Editing a nanobody against a bacterial acetyltransferase

The target is the [ribosomal protein bS18]-alanine N-acetyltransferase from Rubrobacter.

Target sequence: MGEGGAPVLRPMQRSDLDAVMEIERVSFETPWSRWSYAAELKSPFSTYLVLELEGRLAGYIGAKRIADELHIMTVAVRPDCRRQGWARRLLRAVLEANPGVVRVHLEVRRGNYPARRLYESLGFEPVGVRPRYYEGREDAILMSLNL

Starting nanobody, numbered sequentially along the chain: DVQLVESGGGLVQAGGSLRLSCAASGFTDSNDFAYWGRQAPGKGREWVSGISGYSGRTAYASSVKGRFTISRDNAKNTLYLQMNNLKPEDTALYYCVKEGFGSGDDDVALRPRMYWGQGTQVTVSS

Predicted complex (target, then binder):
């Protein structure tokens, strides 16, 4: 019946950065600066995408690419939009934006089992541990996806 | 106590070569992406080259491909940029960027922290 606007996945732009920073501040204990995001938007090695729901930014993803390898740098979804499959949607979108990639890397907190299960459902496998990666206290699980 | 210190910049004639170094300390492993970037006078920052610590694969901006070579010595925790056939338009502050300790929350936040050096100046005279 009531059709809210369809979800929109598109490249991140400088005009998005205020909304990105709102999500950033509630998603990370050590947020990136607006300056860091602006620099990433100019990088030929980066792909940054936003998700809009009803004209309002709901989440974003950023990745860097070297040759045929991709590293997922950040994924965030606005708290009131979480657990609705949007993180999966963002991950698929960044892969589609990077044809020819054969290997994808990411890190995830050791104790973040929901995220680990999401990545496993996409084909990521654990390949290592980075000790005390998060805040110098919690290990990261390094995960890789072969395509 | 994470540090990135660039060196090797200077003044060089067009057609010449320089080798930049970036000494890294405070990092716990080498399986990451690392990059060289530059900022020319009056311009924004641009990425020059990157190398994967996962595979050793490399990528280059089109303006430097075939002239610049990125490499890495994991035993010395040092990133290099060999710059050959330098042109006046290569004049810039060159800085290294390395992924390191991450920051995140209890959702899907993945983010490796990016660490930036202060840069080393390269000036190419014609």
């Amino acid at each position: 019946m009531g059709e809210g606007g369809a979800p929109v996945l598109r490249p991140m732009q400088r005009s998005d950065l205020d909304a990105v920073m709102e999500i950033e501040r509630v998603s990370f204990e050590t947020p990136w600066s607006r300056w860091s995001y602006a620099a990433e938007l100019k990088s030929p090695f980066s792909t940054y995408l936003v998700l809009e729901l009803e004209g309002r930014l709901a989440g974003y993803i950023g990745a860097k690419r070297i040759a045929d390898e991709l590293h997922i740098m950040t994924v965030a979804v606005r708290p009131d939009c979480r657990r609705q499959g949007w993180a999966r949607r963002l991950l698929r979108a960044v892969l589609e934006a990077n044809p020819g990639v054969v290997r994808v890397h990411l890190e995830v907190r050791r104790g973040n089992y929901p995220a680990r299960r999401l990545y496993e459902s996409l084909g990521f496998e654990p390949v290592g541990v980075r000790p005390r990666y998060y805040e110098g206290r919690e290990d990261a699980i390094l995960m890789s996806l072969n395509l | 106590d994470v540090q990135l210190v660039e060196s090797g910049g200077g003044l060089v004639q067009a057609g010449g070569s320089l080798r930049l170094s970036c000494a890294a300390s405070g990092f716990t492993d080498s399986n990451d992406f690392a990059y060289w970037g530059r900022q020319a006078p009056g311009k924004g920052r641009e990425w020059v080259s990157g190398i994967s610590g996962y595979s050793g694969r490399t990528a280059y901006a089109s303006s430097v491909k075939g002239r610049f070579t990125i490499s890495r010595d994991n035993a010395k925790n040092t990133l290099y940029l060999q710059m050959n056939n330098l042109k006046p338009e290569d004049t810039a502050l060159y800085y290294c960027v390395k992924e390191g300790f991450g920051s995140g929350d209890d959702d899907v936040a993945l983010r490796p922290r990016m660490y930036w050096g202060q840069g080393t100046q390269v000036t190419v005279s014609s």

All structures and binding outcomes here are a computer model's predictions about the interface, not measurements.

What does D29F+Y54K+R113I, one edit in each CDR, do to the starting design? Predicted binding is sharply reduced, so the start remains the parent, the design each step builds on. In it, D29 forms a salt bridge with target R130, and Y54 hydrogen-bonds to target E107 and R130. Removing an acid and adding a lysine near that arginine may be unfavorable, but the variant cannot be placed reliably enough to tell.

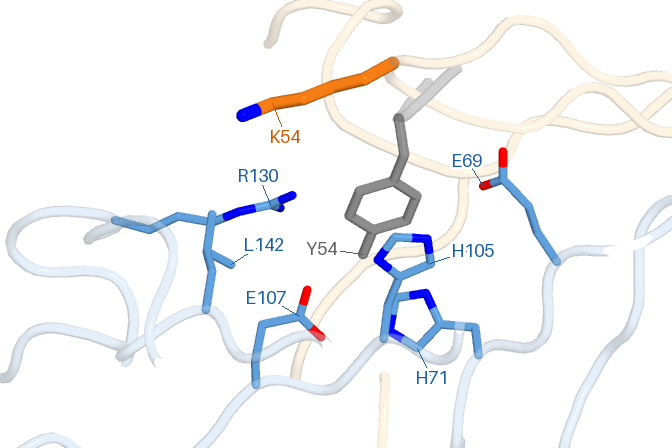
Y54K near target H105, E107 and R130, with the old side chain gray, the new one orange and target residues blue. Dashes in these pictures mark polar contacts in a single prediction; a bond that most other predictions lack is treated as absent in the text.

How about F33Y+Y35R+S103D? This variant ranks far lower and has no dependable pose. In the parent's CDR1, both F33 and Y35 rest against target K64 and I66. An arginine replacing Y35 would trade a ring for a positive charge beside that lysine, a plausible source of trouble.

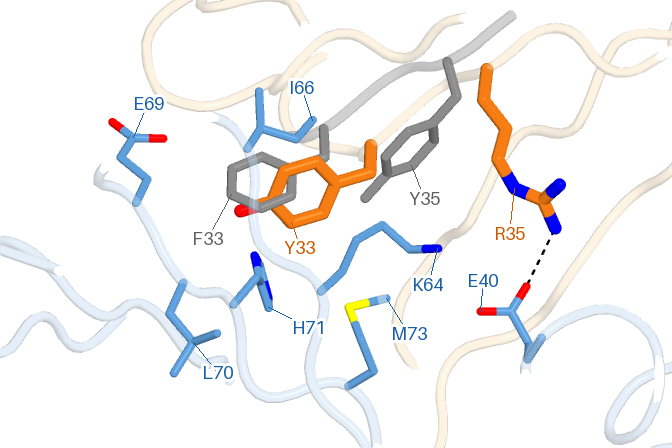
F33Y+Y35R among target K64, I66, E69 and H71.

How does CDR2 respond to G50L+Y54F+R57S? The result is expected to be a weaker binder. L50 gains contact with target F45 and I66, and F54 still lies against target H105 and L142. However, the tyrosine's hydrogen bonds disappear, along with R57's salt bridge to target D68. The added nonpolar contact apparently does not repay those losses.

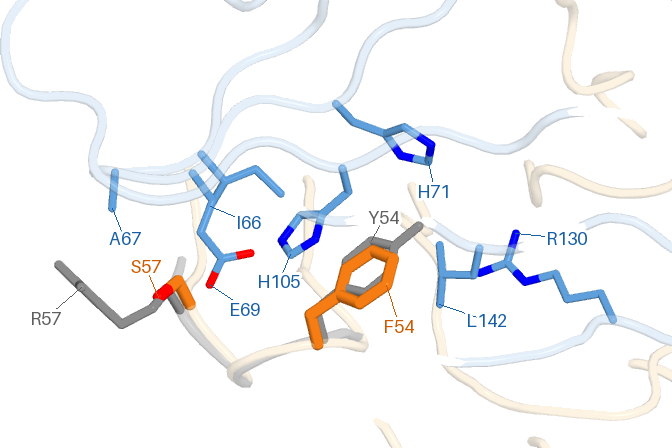
Y54F+R57S with target I66, E69, H105, R130 and L142.

What follows from S52D+F101I+R111Q? The step is predicted to be strongly deleterious, and the binding geometry becomes uncertain. The parent's S52 hydrogen-bonds to target E69, so aspartate could set two acids side by side. In CDR3, the edits remove the ring that meets target Y133 and the charge that pairs with target E24.

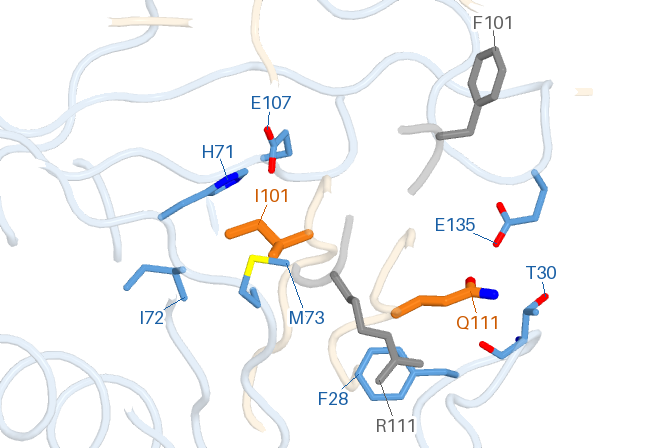
R111Q+F101I laid onto the parent's pose, near target F28, M73 and E107.

Where does N31Y+G50R+S103F land? It ranks far below the parent, with no trustworthy placement. G50 in CDR2 only grazes target F45 and I66, and a long, charged arginine may fit poorly beside those nonpolar residues. The two new aromatic rings could also contribute.

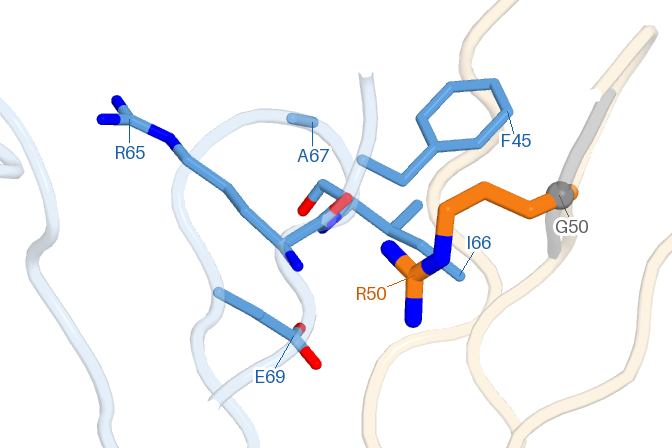
G50R laid onto the parent's pose, beside target F45, R65 and I66.

Does D29F+S103G+D105S change the picture? Predicted binding is reduced. F29 finds no lasting partner to replace D29's salt bridge with target R130, although the binder's D32 now pairs with that arginine. In CDR3, S105 gains a hydrogen bond to the backbone of target S27, while P112 loses contact with target H71. These exchanges point to no single cause.

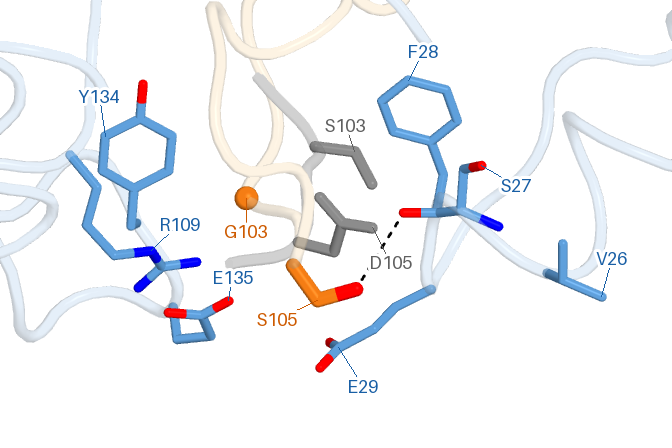
D105S+S103G near target S27, R109, Y134 and E135.

What comes of D29Q+A59Y+P112F? It is expected to be a much weaker binder, and its pose is unresolved. The parent's P112 in CDR3 sits against target H71 and M73, while A59 in CDR2 skims target F45, I66 and A67. Rings may be too bulky for these spots, and glutamine cannot keep D29's salt bridge.

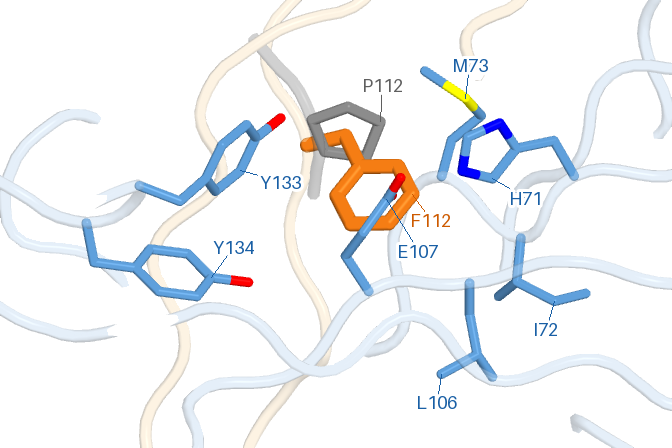
P112F near target H71, M73, E107 and Y133.

What happens with V108D+P112A+M114Y, all in CDR3? Predicted binding is improved, and this becomes the parent. V108 had no consistent partner, whereas D108 pairs backbone to backbone with target V77 and hydrogen-bonds to the backbone of target R83. A112 forms a backbone hydrogen bond with target M73, perhaps because alanine has the amide hydrogen that proline lacks. Y114 keeps methionine's contact with target K64, adds target W32 and M73, and hydrogen-bonds to target E40. All three positions gain interactions, so none can claim the credit alone.

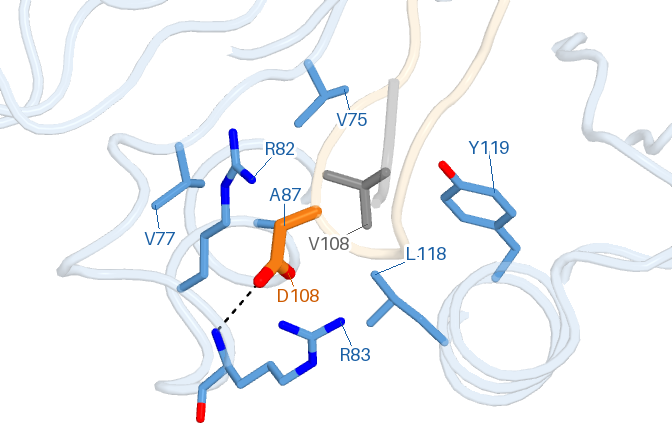
V108D with target V77, R82, R83 and A87.

How does the new parent take S52T+R57S+E99P? The variant ranks lower and is dropped. T52 exchanges serine's hydrogen bond to target E69 for packing against target I66 and E69. S57 gives up the salt bridge to target D68, and P99 in CDR3 loses the hydrogen bond to target H71. Shedding these polar links together may explain the decline.

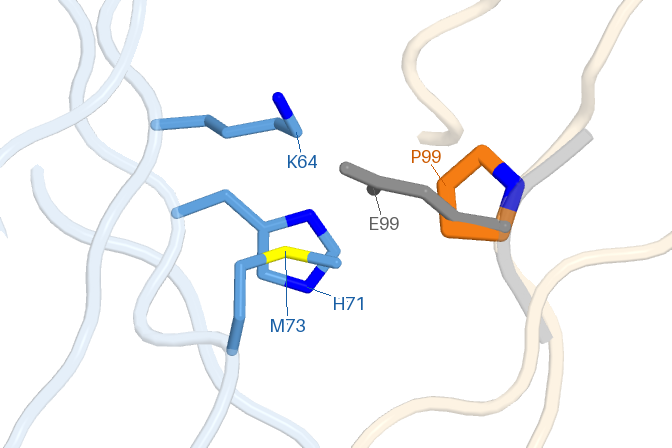
E99P beside target K64, H71 and M73.

And D32E+F33W+S52T? This design is expected to be a stronger binder and takes over as parent. In CDR1, D32 only brushed target R130, but the longer E32 hydrogen-bonds to target Y133. W33 spreads its larger ring along the target strands from K64 to H71, gaining R65 and leaving H105. Elsewhere, the backbone of binder G102 gains hydrogen bonds to target E107 and Y134. T52 makes the same contacts as in the previous, lower-ranked step, so its own contribution is unclear.

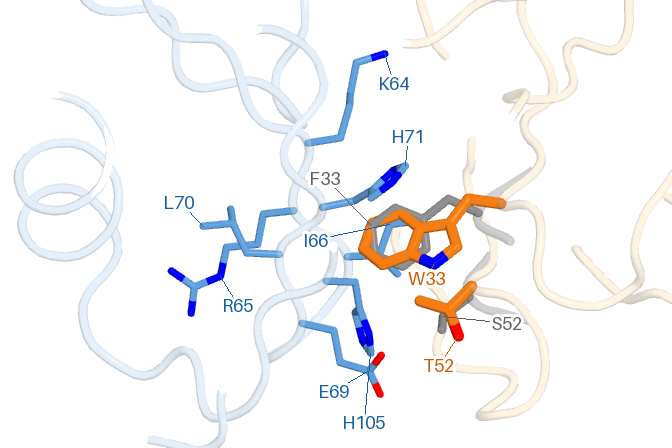
F33W+S52T among target K64, R65, I66, E69 and H71.

What is the effect of G50L+F101M+R111M? Predicted binding is greatly reduced, and no reliable pose emerges. In the parent, F101 nestles among target E107, R130, Y133 and L142, while R111 lies against target F28 and W32 and hydrogen-bonds to the backbone of target T30. Methionine probably replaces neither the flat ring nor the polar tip well, and leucine again adds bulk at position 50.

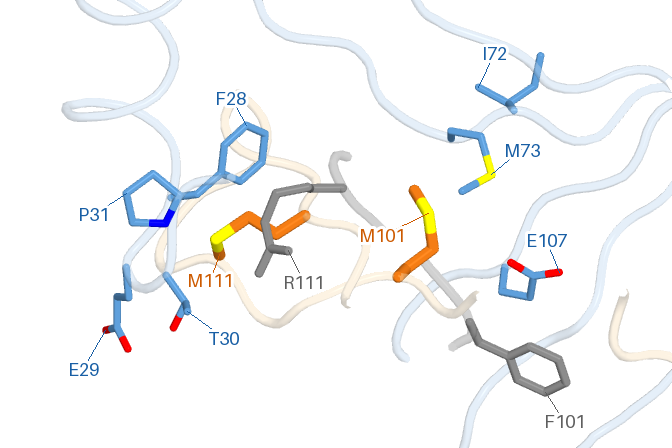
F101M+R111M laid onto the parent's pose, near target F28, T30, M73 and E107.

How does S55D+T58K+L110F fare? It ranks much lower. In CDR2, S55 hydrogen-bonded to target E69, but D55 brings a like charge close to it, which may outweigh a new salt bridge with target R103. K58 hardly meets the target. In CDR3, F110 keeps leucine's backbone bonds to target T74 and V75. Farther away, binder Y35 loses contact with target F45 and I66, so the cost may extend beyond the edited sites.

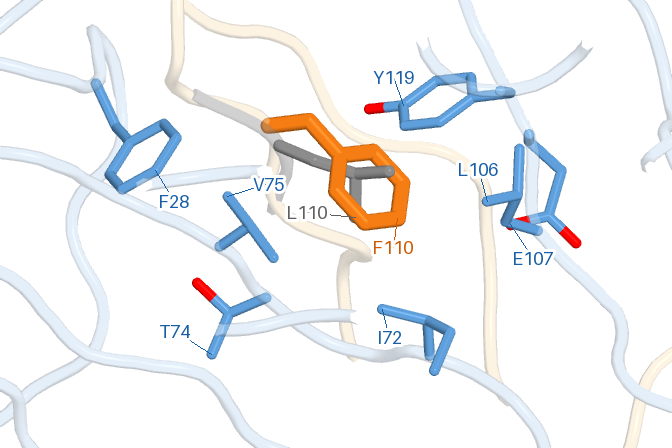
L110F with target I72, T74, V75 and E107.

What about G50M+I51Y+D108S? This step is predicted to be highly deleterious. M50 presses against target F45, K64 and I66, while binder W33 loses target R65, E69 and L70, suggesting that the methionine crowds the tryptophan. Y51 has no consistent target partner. S108 retains the backbone pairing with target V77 but loses aspartate's hydrogen bond to the backbone of target R83.

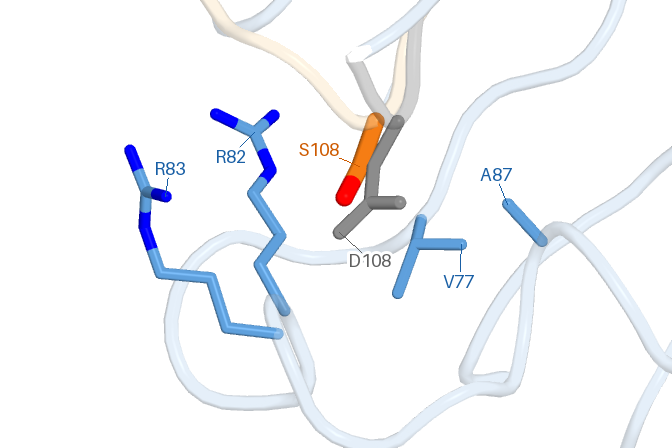
D108S beside target V77, R82, R83 and A87.

Where does W33L+R111Y+A112W come out? It ranks far below the parent and cannot be positioned with confidence. Leucine would cover less of the target strands than W33, and tyrosine may miss R111's bond to the backbone of target T30. With A112 bonded backbone to backbone with target M73, there is probably little room for tryptophan, which also fits the earlier phenylalanine at this position.

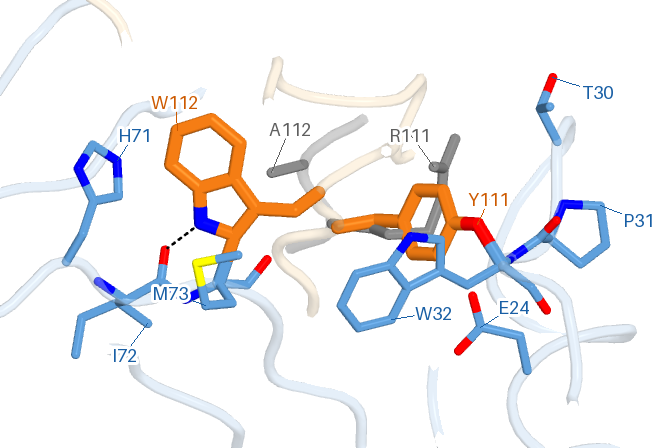
R111Y+A112W near target E24, T30, W32 and M73.

What does Y35E+G50E+L110F bring? Predicted binding is steeply reduced, again without a dependable pose. The parent's Y35 and G50 both face target F45 and I66, so two glutamates would put neighboring negative charges against a nonpolar patch. L110F appears in another losing combination, but its own effect cannot be separated out.

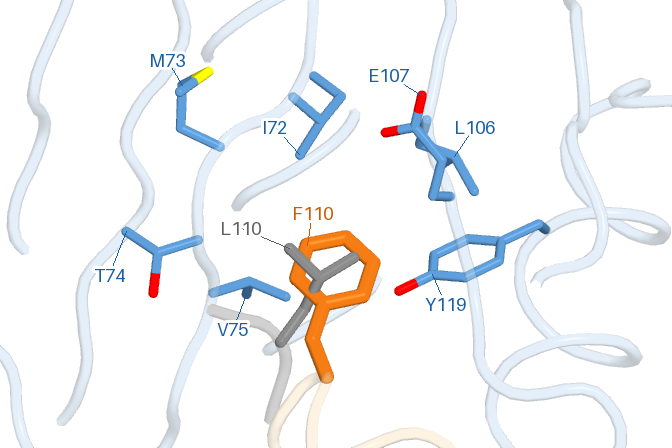
L110F among target I72, M73, V75 and Y119.

How does F27L+I51M+G104R compare? It is expected to be a far weaker binder. L27 in CDR1 loses the ring's contact with target Y133, while M51, like isoleucine, only grazes target I66. In CDR3, G104's backbone bond to target N112 is gone, and R104 meets target E29 but also approaches the positive charge of target R109. Binder G102 loses both its hydrogen bonds, hinting that the loop is disturbed.

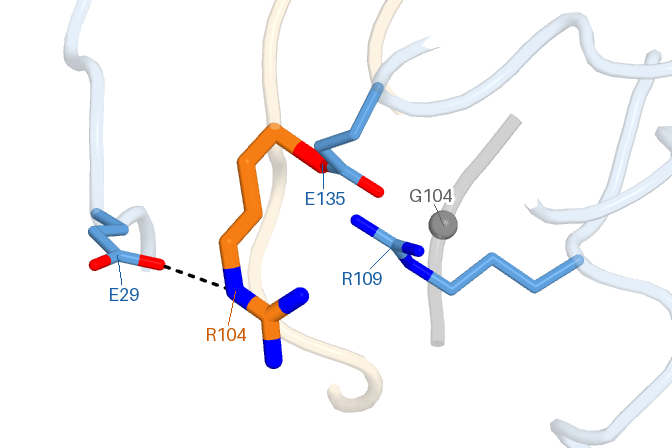
G104R near target E29, R109 and E135, with the parent laid onto the variant's pose.

What results from Y54Q+G102R+Y114Q? The combination is predicted to be strongly deleterious. Q54 drops the hydrogen bond to target R130, and Q114 keeps only target W32 of the tyrosine's partners. R102 forms salt bridges with target E29 and E135, but sits near target R109 and lacks glycine's backbone bonds. The new charge pairs seem unable to offset what is lost.

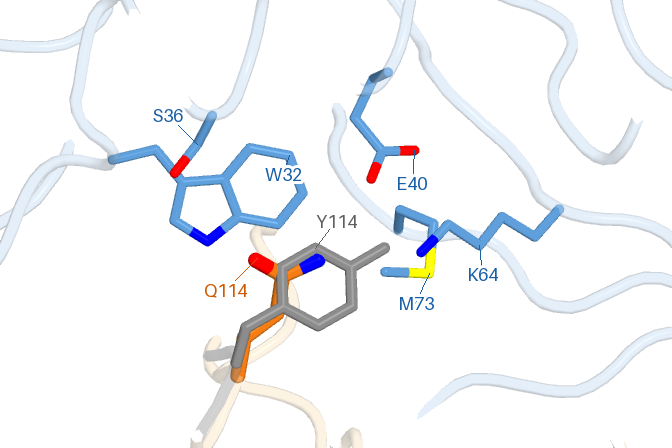
Y114Q with target W32, E40, K64 and M73.

How does CDR3 respond to G102I+R111H+Y114M? Predicted binding is markedly reduced. I102 merely brushes target Y134, with neither of glycine's hydrogen bonds. H111 stays against target F28 and W32 and bonds to target E24 instead of T30. M114 still reaches target W32 and M73 but loses the bonds to target E40 and K64. Keeping the packing apparently does not make up for the missing polar links.

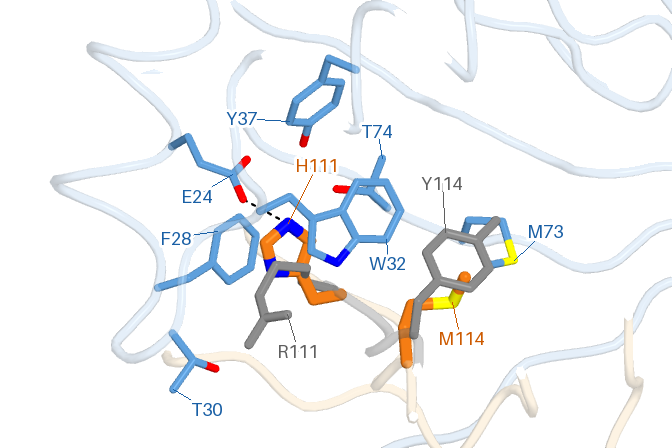
R111H+Y114M among target E24, F28, W32 and M73.

The best design overall carries V108D+P112A+M114Y and D32E+F33W+S52T. It ranks far higher than the start, and its interface is predicted with confidence.

Final sequence: DVQLVESGGGLVQAGGSLRLSCAASGFTDSNEWAYWGRQAPGKGREWVSGITGYSGRTAYASSVKGRFTISRDNAKNTLYLQMNNLKPEDTALYYCVKEGFGSGDDDDALRARYYWGQGTQVTVSS

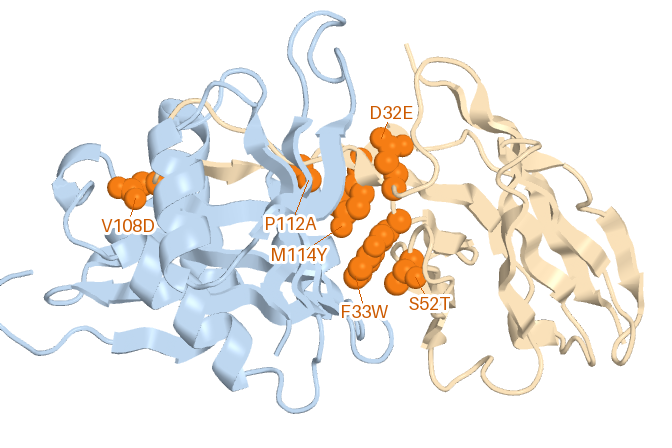
The final complex, with the target pale blue, the binder pale orange and the side chains that differ from the start as orange spheres.

Because edits always come in threes, preferences at single positions are inferences. The predictions favor aromatic binder side chains at the main contacts: W33 and Y35 around target K64 and I66, F101 beside target Y133, and Y114 between target W32 and E40. Around these they favor matched polar partners, with D29 and Y54 facing target R130, S55 facing E69, R57 facing D68 and E99 facing H71.

In CDR3, the predictions favor a backbone that can bond directly to the target, with glycines at 102 and 104, aspartate at 108, leucine at 110 and a small alanine at 112, while R111 lies across target F28 and W32. They disfavor bulk at 50, 102, 104 and 112, charges at 35, acids next to target E69, and giving up hydrogen bonds at 54 and 114.